Student: The target is a STAS/SEC14 domain-containing protein from Flavobacteriaceae, and the site is a largely helical, hydrophobic patch. The binder is a nanobody, numbered sequentially rather than by an antibody scheme.

Target: MISTFEFADNVAGILIKEDLTSEIMEQVHQLILEQVNFDEKINLYVEIEDGLHVSMPAFFKDVTFKFKNSAKFNKIAVVTNLDWFQNMMEIKDLLMEADVKSFTIENRLKAISWIAE

Starting binder: EVQLVESGGGLVQPGRSLTLSCAASGFTRGIAIMGWYRQAPGKQRELVAAIILRVAGYADSVKGRFTISRDNAKNSIYLQMNSLRPEDTALYYCARLDLSKDEEDILYWGQGTQVTVSS

The predicted pose of the binder on its target:
């Protein structure tokens, strides 16, 4: 299940509760694009439930999405315990100008505080 | 003209190792995802491993046995395949996805190299 929610007018929230296949990642990307504002960059909060699997094709689909849409974001908070997301953190500066931070699920409140700054 | 040329396929016994190589030539873009796909007879082509910069990812079926690596000086990627199983038998293709912010991404394929794992 993929859910969207709002923290504030310029913050888009996404909660992912199912394994990330390429098809599911594409749905996540479409939901993000629906929140994009013509006038200003948005902040993005993505939470991925613990114990989920992210397929390698989905990971690289997300790499291409972030590269092509890099100008649309100001801050991106990724809240997850999944280890493979650290791979995205190693390449984020090449892909995006946005400030990207990852947080464990235990540190969810820090992510919310940071994205609202 | 751009090319991807695979090599290193062959017939091997289960439990043995092979190294596949993919030499790239003629490419001018700086940022690319490179990877290996495989296709067994009657099946869909599946992504086996991919790499961007120093970041690599693997299909679950090969994780821990296969390693993708890149040599920028030789403009090549490699797939080290250890502990080979009969189900790894397939035609292995090198692929390159050139990323661009301003243009469509372009996906290139090699011709494939056959790997057969059999007693």
């Amino acid at each position: 299940m993929i859910s969207t929610f709002e923290f504030a007018d310029n913050v888009a929230g996404i909660l992912i509760k199912e394994d990330l296949t390429s098809e599911i990642m594409e749905q996540v990307h479409q939901l993000i694009l629906e929140q994009v504002n013509f006038d200003e960059k948005i902040n993005l909060y993505v939470e991925i439930e613990d114990g989920l699997h992210v397929s390698m094709p989905a990971f690289f689909k997300d790499v291409t999405f972030k590269f092509k849409n890099s100008a649309k974001f100001n801050k991106i908070a990724v809240v997850t315990n999944l280890d493979w997301f650290q791979n995205m953190m190693e390449i984020k500066d090449l892909l995006m100008e946005a400030d990207v931070k990852s947080f464990t699920i235990e540190n969810r409140l820090k992510a919310i505080s940071w994205i609202a700054e | 003209e751009v090319q991807l040329v695979e090599s290193g396929g062959g017939l091997v016994q289960p439990g043995r190792s092979l190294t596949l190589s993919c030499a790239a030539s003629g490419f001018t873009r700086g940022i690319a995802i490179m990877g290996w796909y495989r296709q067994a007879p009657g099946k869909q082509r599946e992504l086996v491993a991919a790499i961007i910069l120093r970041v690599a990812g693997y299909a679950d079926s090969v994780k821990g046995r296969f390693t993708i690596s890149r040599d920028n000086a030789k403009n090549s990627i490699y797939l080290q395949m250890n502990s080979l199983r009969p189900e790894d038998t397939a035609l292995y293709y090198c692929a390159r996805l050139d990323l661009s912010k301003d243009e469509e991404d372009i996906l290139y394929w090699g011709q494939g190299t056959q790997v057969t794992v059999s007693s």

How do they meet?

Tutor: Every structure and verdict on binding here comes from computation, not measurement. The binder's Ile33, Ala50 and Ile52 gather around target Phe60, while Leu53 and Val55 in its CDR2 loop meet target Ile91. Its CDR3 loop lies against target Thr64, Phe67, Lys68 and Ser70.

Student: Does mutating binder Leu53 to Asp make binding worse than at the start?

Tutor: No, it's predicted to be better, and becomes the best design so far. Leucine rests on target Ile91 and Leu94; aspartate keeps only Leu94, and binder Leu47 loses target Pro57. Lost contacts don't explain a gain, though this position may be exposed enough to prefer a polar group.

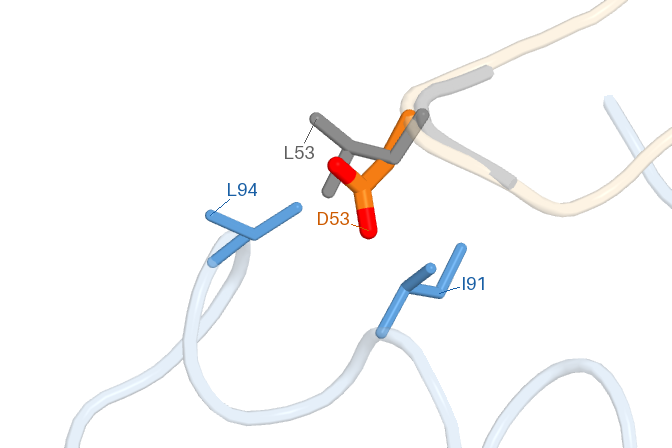
Leu53 to Asp beside target Ile91 and Leu94, with the old side chain gray, the new one orange and target residues blue. Only one of the repeated predictions is pictured each time, with dashes for its possible hydrogen bonds; only those that persist from model to model count as bonds in the text.

Student: How do you rate Ile31 to Val with Ile33 to Phe, in CDR1?

Tutor: Most likely harmful, by prediction. Position 31 still meets target Phe67, and Phe33 reaches target Val63 as well as Phe60, but binder Glu103 loses its backbone hydrogen bond to target Lys68. The ring may shift the fit, though neither mutation is isolated.

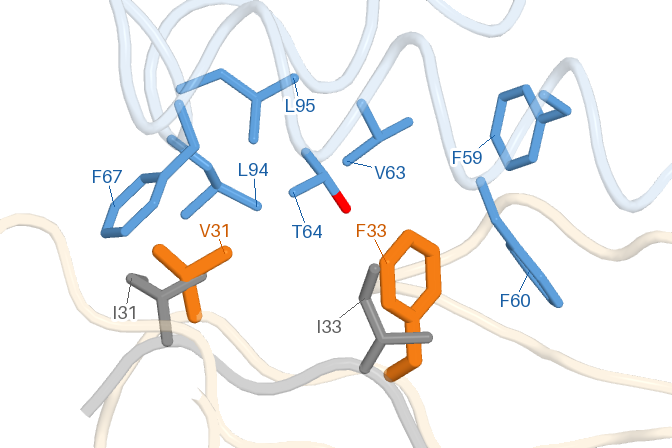
Ile31 to Val and Ile33 to Phe near target Phe60, Val63 and Phe67.

Student: Does Ser100 to Tyr, in CDR3, give a stronger or weaker binder?

Tutor: Neither; predicted binding is equivalent, so serine stays. The hydrogen bond to target Lys68 comes from the backbone, which either residue supplies. Binder Asp105 gains contact with that lysine, to no evident benefit.

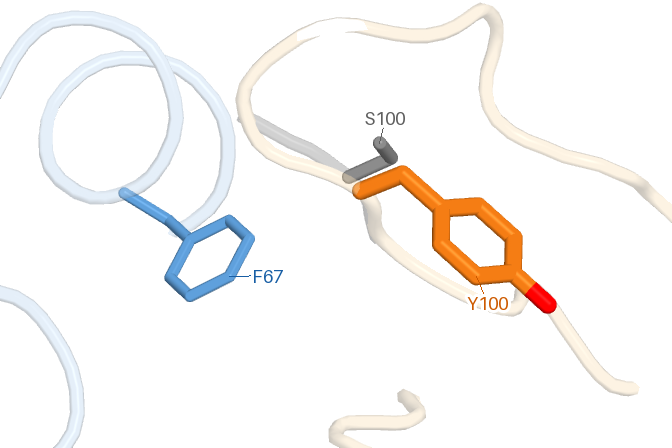
Ser100 to Tyr beside target Phe67.

Student: Would binder Ile33 to Leu with Tyr58 to Phe help or hurt?

Tutor: Hurt, in the model. Leu33 still meets target Phe60, and position 58 in CDR2 still grazes target Met56. Binder Val55 loses target Glu90, while Asp105 gains contact with target Lys68. Isoleucine's shape may suit Phe60 better, but the missing hydroxyl could also matter.

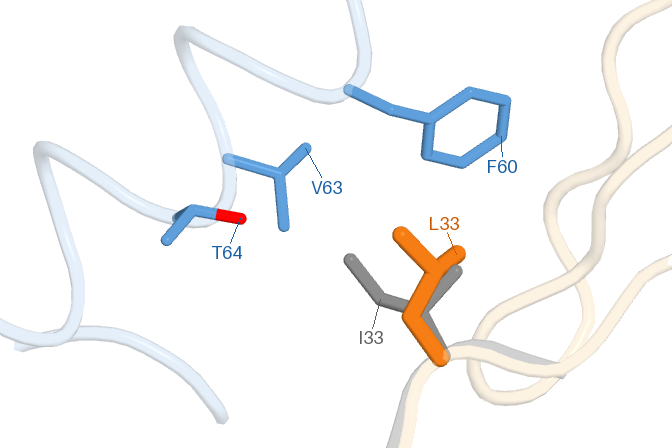
Ile33 to Leu near target Phe60, Val63 and Thr64.

Student: Is Leu99 to Tyr, in CDR3, worse than the best design so far?

Tutor: Yes, far worse in the prediction. Tyrosine keeps leucine's contacts with target Thr64 and Phe67 and adds a hydrogen bond to Thr64, while binder Arg54 gains a salt bridge to target Glu90. Those additions don't account for the loss; perhaps the rigid ring fits poorly.

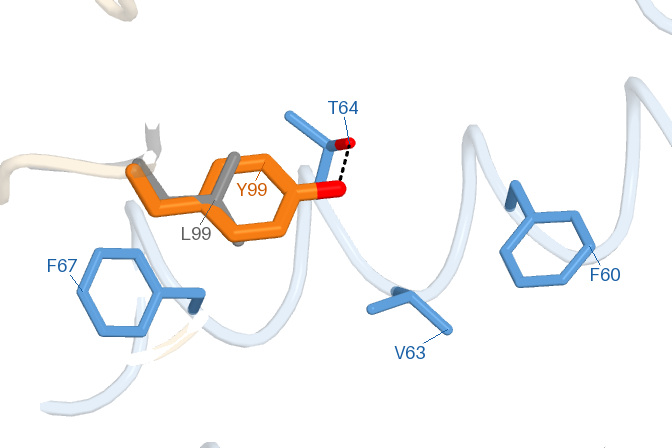
Leu99 to Tyr beside target Thr64 and Phe67.

Student: What is your rating of binder Ser100 to Thr?

Tutor: Probably neutral, as computed, so it isn't kept. The backbone bond to target Lys68 persists. New hydrogen bonds, from binder Lys101 to the backbone of target Phe67 and from the binder's Asp102 backbone to Lys68, bring no clear advantage.

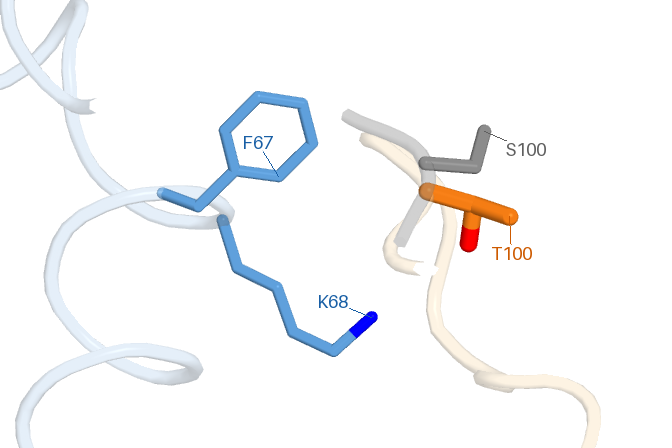
Ser100 to Thr near target Phe67 and Lys68.

Student: With Lys101 to Arg and Asp105 to Asn, both in CDR3, is the binder stronger or weaker?

Tutor: Stronger, by prediction, and both are carried forward. Arginine keeps lysine's contact with target Phe67 and its hydrogen bond to Ser70, and adds bonds to the target backbone at Phe67 and Leu95. Asn105 gives up a salt bridge to target Lys68. Arginine's several hydrogen-bond donors plausibly outweigh that loss, but this step doesn't separate the two mutations.

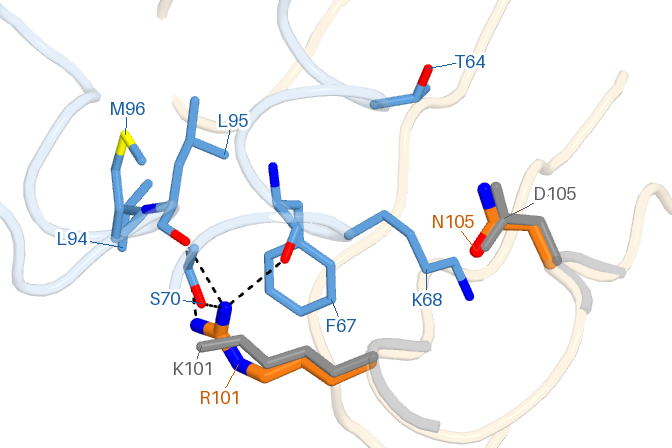
Lys101 to Arg and Asp105 to Asn among target Phe67, Lys68, Ser70 and Leu95.

Student: Do Ile52 to Leu and Arg54 to Ser, in CDR2, help or hurt?

Tutor: They're expected to hurt. Ile52 sits against target Phe60, whereas leucine only skims it and its neighbors. Serine, short and uncharged, loses the salt bridge that Arg54 makes to target Glu90 in this design. Either loss could be responsible.

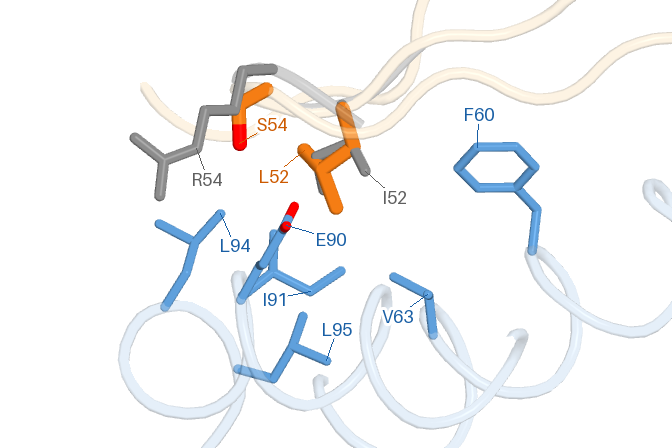
Ile52 to Leu and Arg54 to Ser near target Phe60 and Glu90.

Student: Is binding worse with binder Arg54 to Tyr and Val55 to Trp?

Tutor: Yes, it's modelled as worse. Tyr54 gives up the salt bridge and finds no lasting partner. Trp55 keeps target Phe59 and Asn87 but trades Ile91 for Phe60. Both the lost charge and the added bulk may contribute.

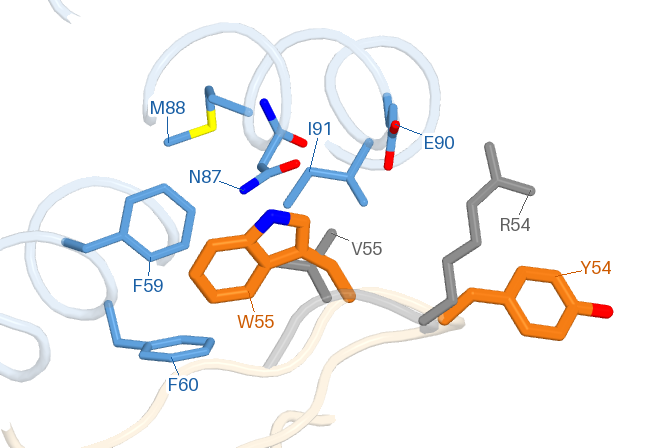
Arg54 to Tyr and Val55 to Trp near target Phe59, Asn87, Glu90 and Ile91.

Student: How would you rate Glu104 to Asp, in CDR3?

Tutor: Neutral, most likely, on the predictions, so glutamate remains. Both acids only brush target Lys68, so shortening the side chain presumably changes little.

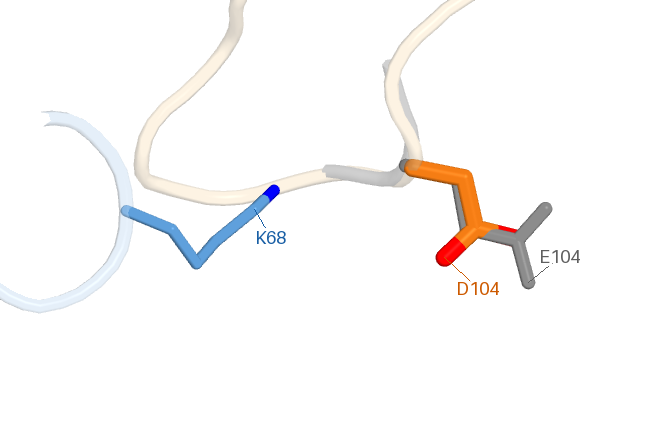
Glu104 to Asp beside target Lys68.

Student: Does Val55 to Leu make the binder stronger or weaker?

Tutor: Much weaker, as modelled. Both residues touch target Phe59, Asn87 and Ile91, so the contacts don't explain it. Together with the tryptophan variant, this suggests a space suited to compact valine.

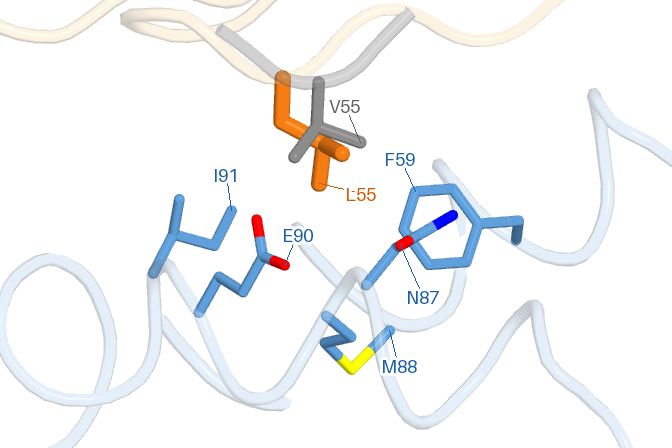
Val55 to Leu among target Phe59, Asn87 and Ile91.

Student: Would Leu97 to Glu, in CDR3, help or hurt?

Tutor: Neither, really, in the prediction, and leucine stays. Either residue only grazes target Thr64, which may be why a charge is tolerated. Binder Leu99 loses its contact with Thr64 at no apparent cost.

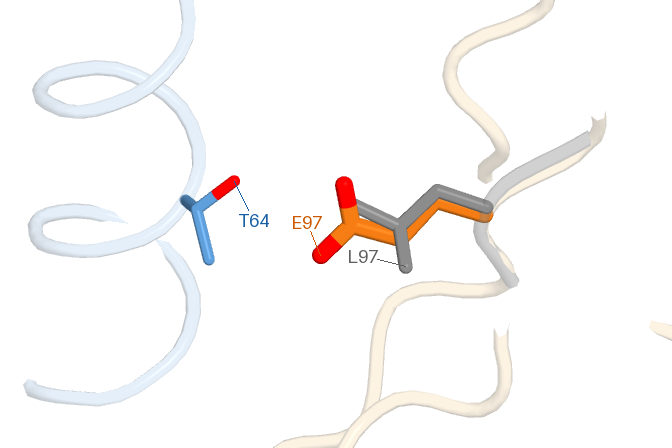
Leu97 to Glu beside target Thr64.

Student: Is the binder with Arg29 to Gly and Tyr58 to Met worse than the best design so far?

Tutor: No, it's predicted to be better, and both mutations are kept. Position 29 in CDR1 has no stable target contact before or after, and position 58 just skims target Met56 either way. The contacts reveal neither the reason nor which mutation matters.

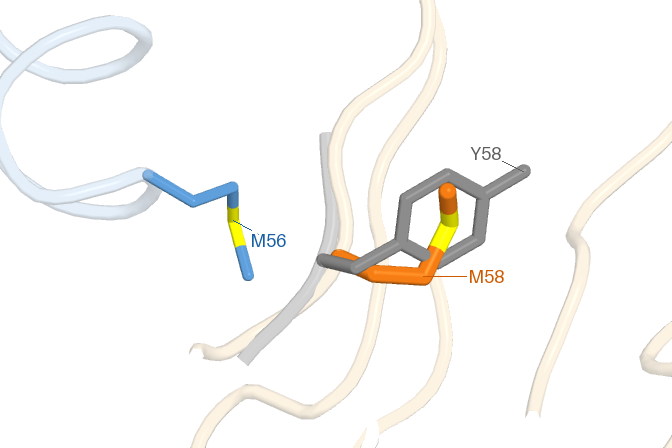
Tyr58 to Met beside target Met56.

Student: How do you rate reverting binder Asp53 to Leu and Asn105 to Asp?

Tutor: Probably harmful, according to the model. Leucine regains target Ile91 alongside Leu94, and Asp105 forms a salt bridge to target Lys68 where asparagine now makes a hydrogen bond. These look like gains, yet the result agrees with the first step's preference for Asp53.

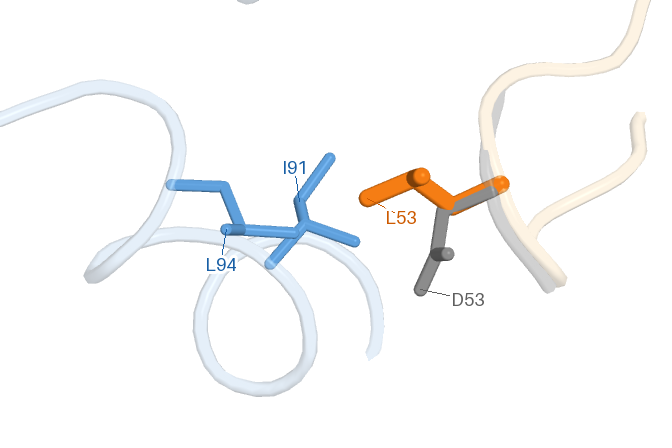
Asp53 to Leu near target Ile91 and Leu94.

Student: Which describes binder Ile51 to Phe with Arg101 to Lys, stronger or weaker?

Tutor: Weaker, by prediction. Position 51 in CDR2 hardly reaches target Phe60 in either form. Lysine still lies on target Phe67 and bonds to Ser70, but lacks arginine's bonds to the target backbone at Phe67 and Leu95. That supports a role for arginine, although Phe51 could disturb the binder itself.

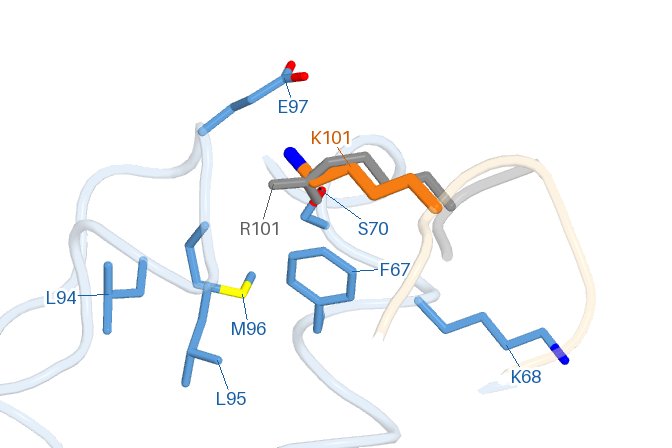
Arg101 to Lys near target Phe67, Ser70 and Leu95.

Student: Would binder Ile31 to Ser with Ala50 to Trp help or hurt?

Tutor: Hurt badly, the prediction says. Ile31 and Ala50 rest on target Phe67 and Phe60 respectively, but the variant can't be placed reliably, so its contacts are unknown. Serine may remove useful hydrophobic surface, and tryptophan may not fit where alanine does.

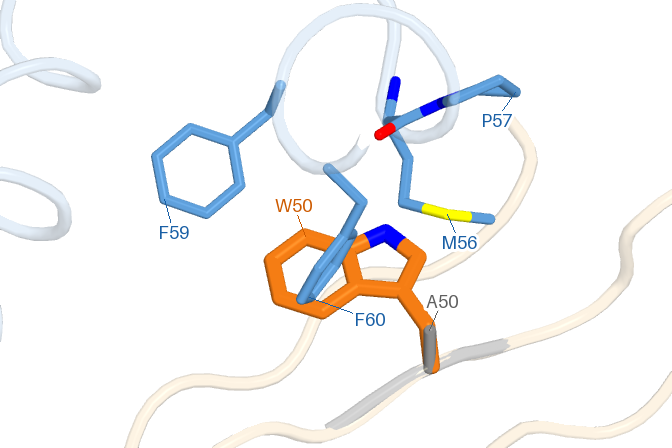
Ala50 to Trp, overlaid on the earlier design's pose, near target Met56, Pro57, Phe59 and Phe60.

Student: Is binder Arg54 to Thr, on its own, worse?

Tutor: Yes, computed binding is far worse. In the best design so far, Arg54 has no persistent target contact, and threonine only brushes target Glu90, so the contacts leave this unexplained. The salt bridge seen earlier suggests that positive charge near Glu90 may still matter.

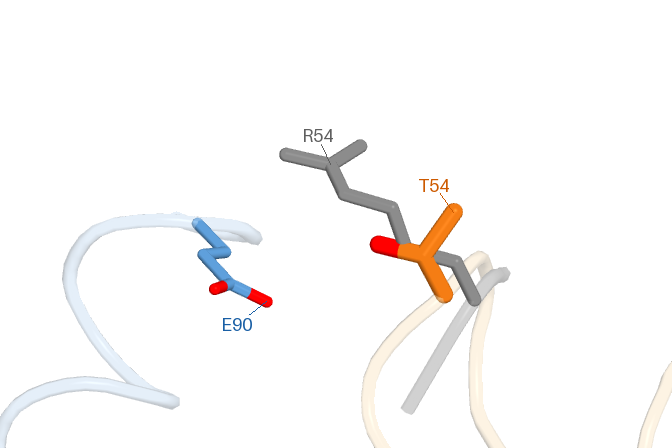
Arg54 to Thr beside target Glu90.

Student: What's your rating of binder Asp53 to Leu with Leu97 to Glu?

Tutor: Harmful, most likely, as modelled. Leu53 again adds target Ile91, Glu97 stays marginal at target Thr64, and binder Leu99 loses that threonine. Since Glu97 alone is neutral in an earlier design, Leu53 is the likelier cause.

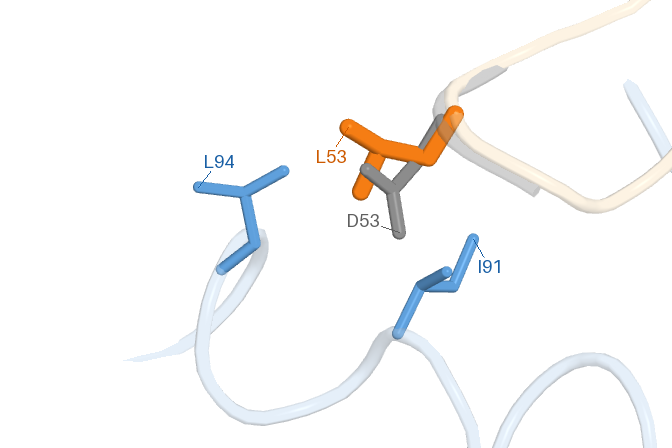
Asp53 to Leu beside target Ile91 and Leu94.

Student: Do Ile52 to Leu and Met58 to Tyr give a stronger binder or a weaker one?

Tutor: A far weaker one, by prediction. Leu52 again loosens the contact with target Phe60, while position 58 stays at the fringe of target Met56. Both Leu52 variants suffer, suggesting that isoleucine's branching matters, but this step also undoes half of a favorable pair.

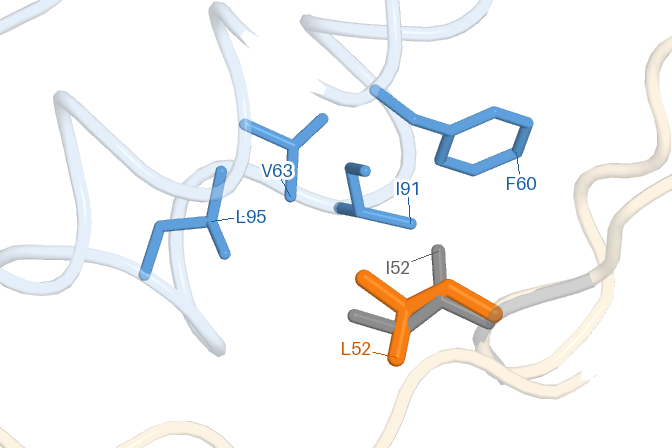
Ile52 to Leu among target Phe60, Val63, Ile91 and Leu95.

Student: Which design comes out best overall?

Tutor: The one carrying Arg29 to Gly, Leu53 to Asp, Tyr58 to Met, Lys101 to Arg and Asp105 to Asn. It is predicted to bind far better than the start, with a confidently modelled interface.

Final binder: EVQLVESGGGLVQPGRSLTLSCAASGFTGGIAIMGWYRQAPGKQRELVAAIIDRVAGMADSVKGRFTISRDNAKNSIYLQMNSLRPEDTALYYCARLDLSRDEENILYWGQGTQVTVSS

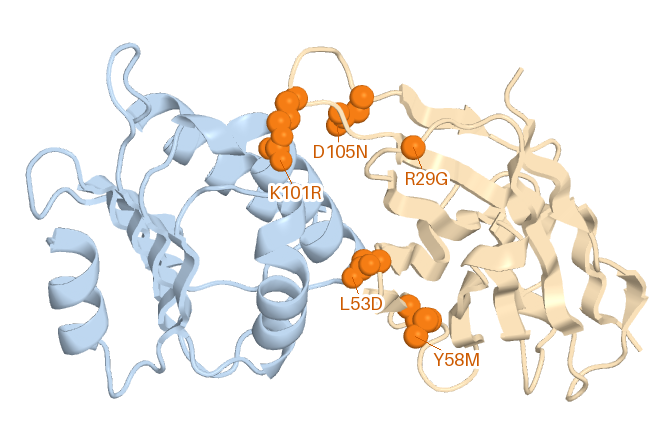
The final complex, with the target pale blue, the binder pale orange and side chains that differ from the start as orange spheres.

Student: So what does this target want from a binder?

Tutor: The predictions favor closely fitted aliphatic side chains: Ile33, Ala50 and Ile52 around target Phe60, Ile31 and Leu99 on target Phe67, and Val55 against target Phe59, Asn87 and Ile91. Around that core they favor polar residues, with Arg101 bonding to the target backbone, and Asn105 and the backbones of Ser100 and Glu103 holding target Lys68. Framework residues join in, with Leu47 on target Met56 and Pro57, and Asp60 bonding to target His53. The binder's Asp53, Arg54 and paired Gly29 and Met58 are also preferred, for less clear reasons.

Binder positions 97, 100 and 104 tolerate the changes tried. The predictions argue against enlarging or rebranching the core side chains, restoring leucine at 53, or replacing Arg54. Extra contacts alone are no assurance of better predicted binding.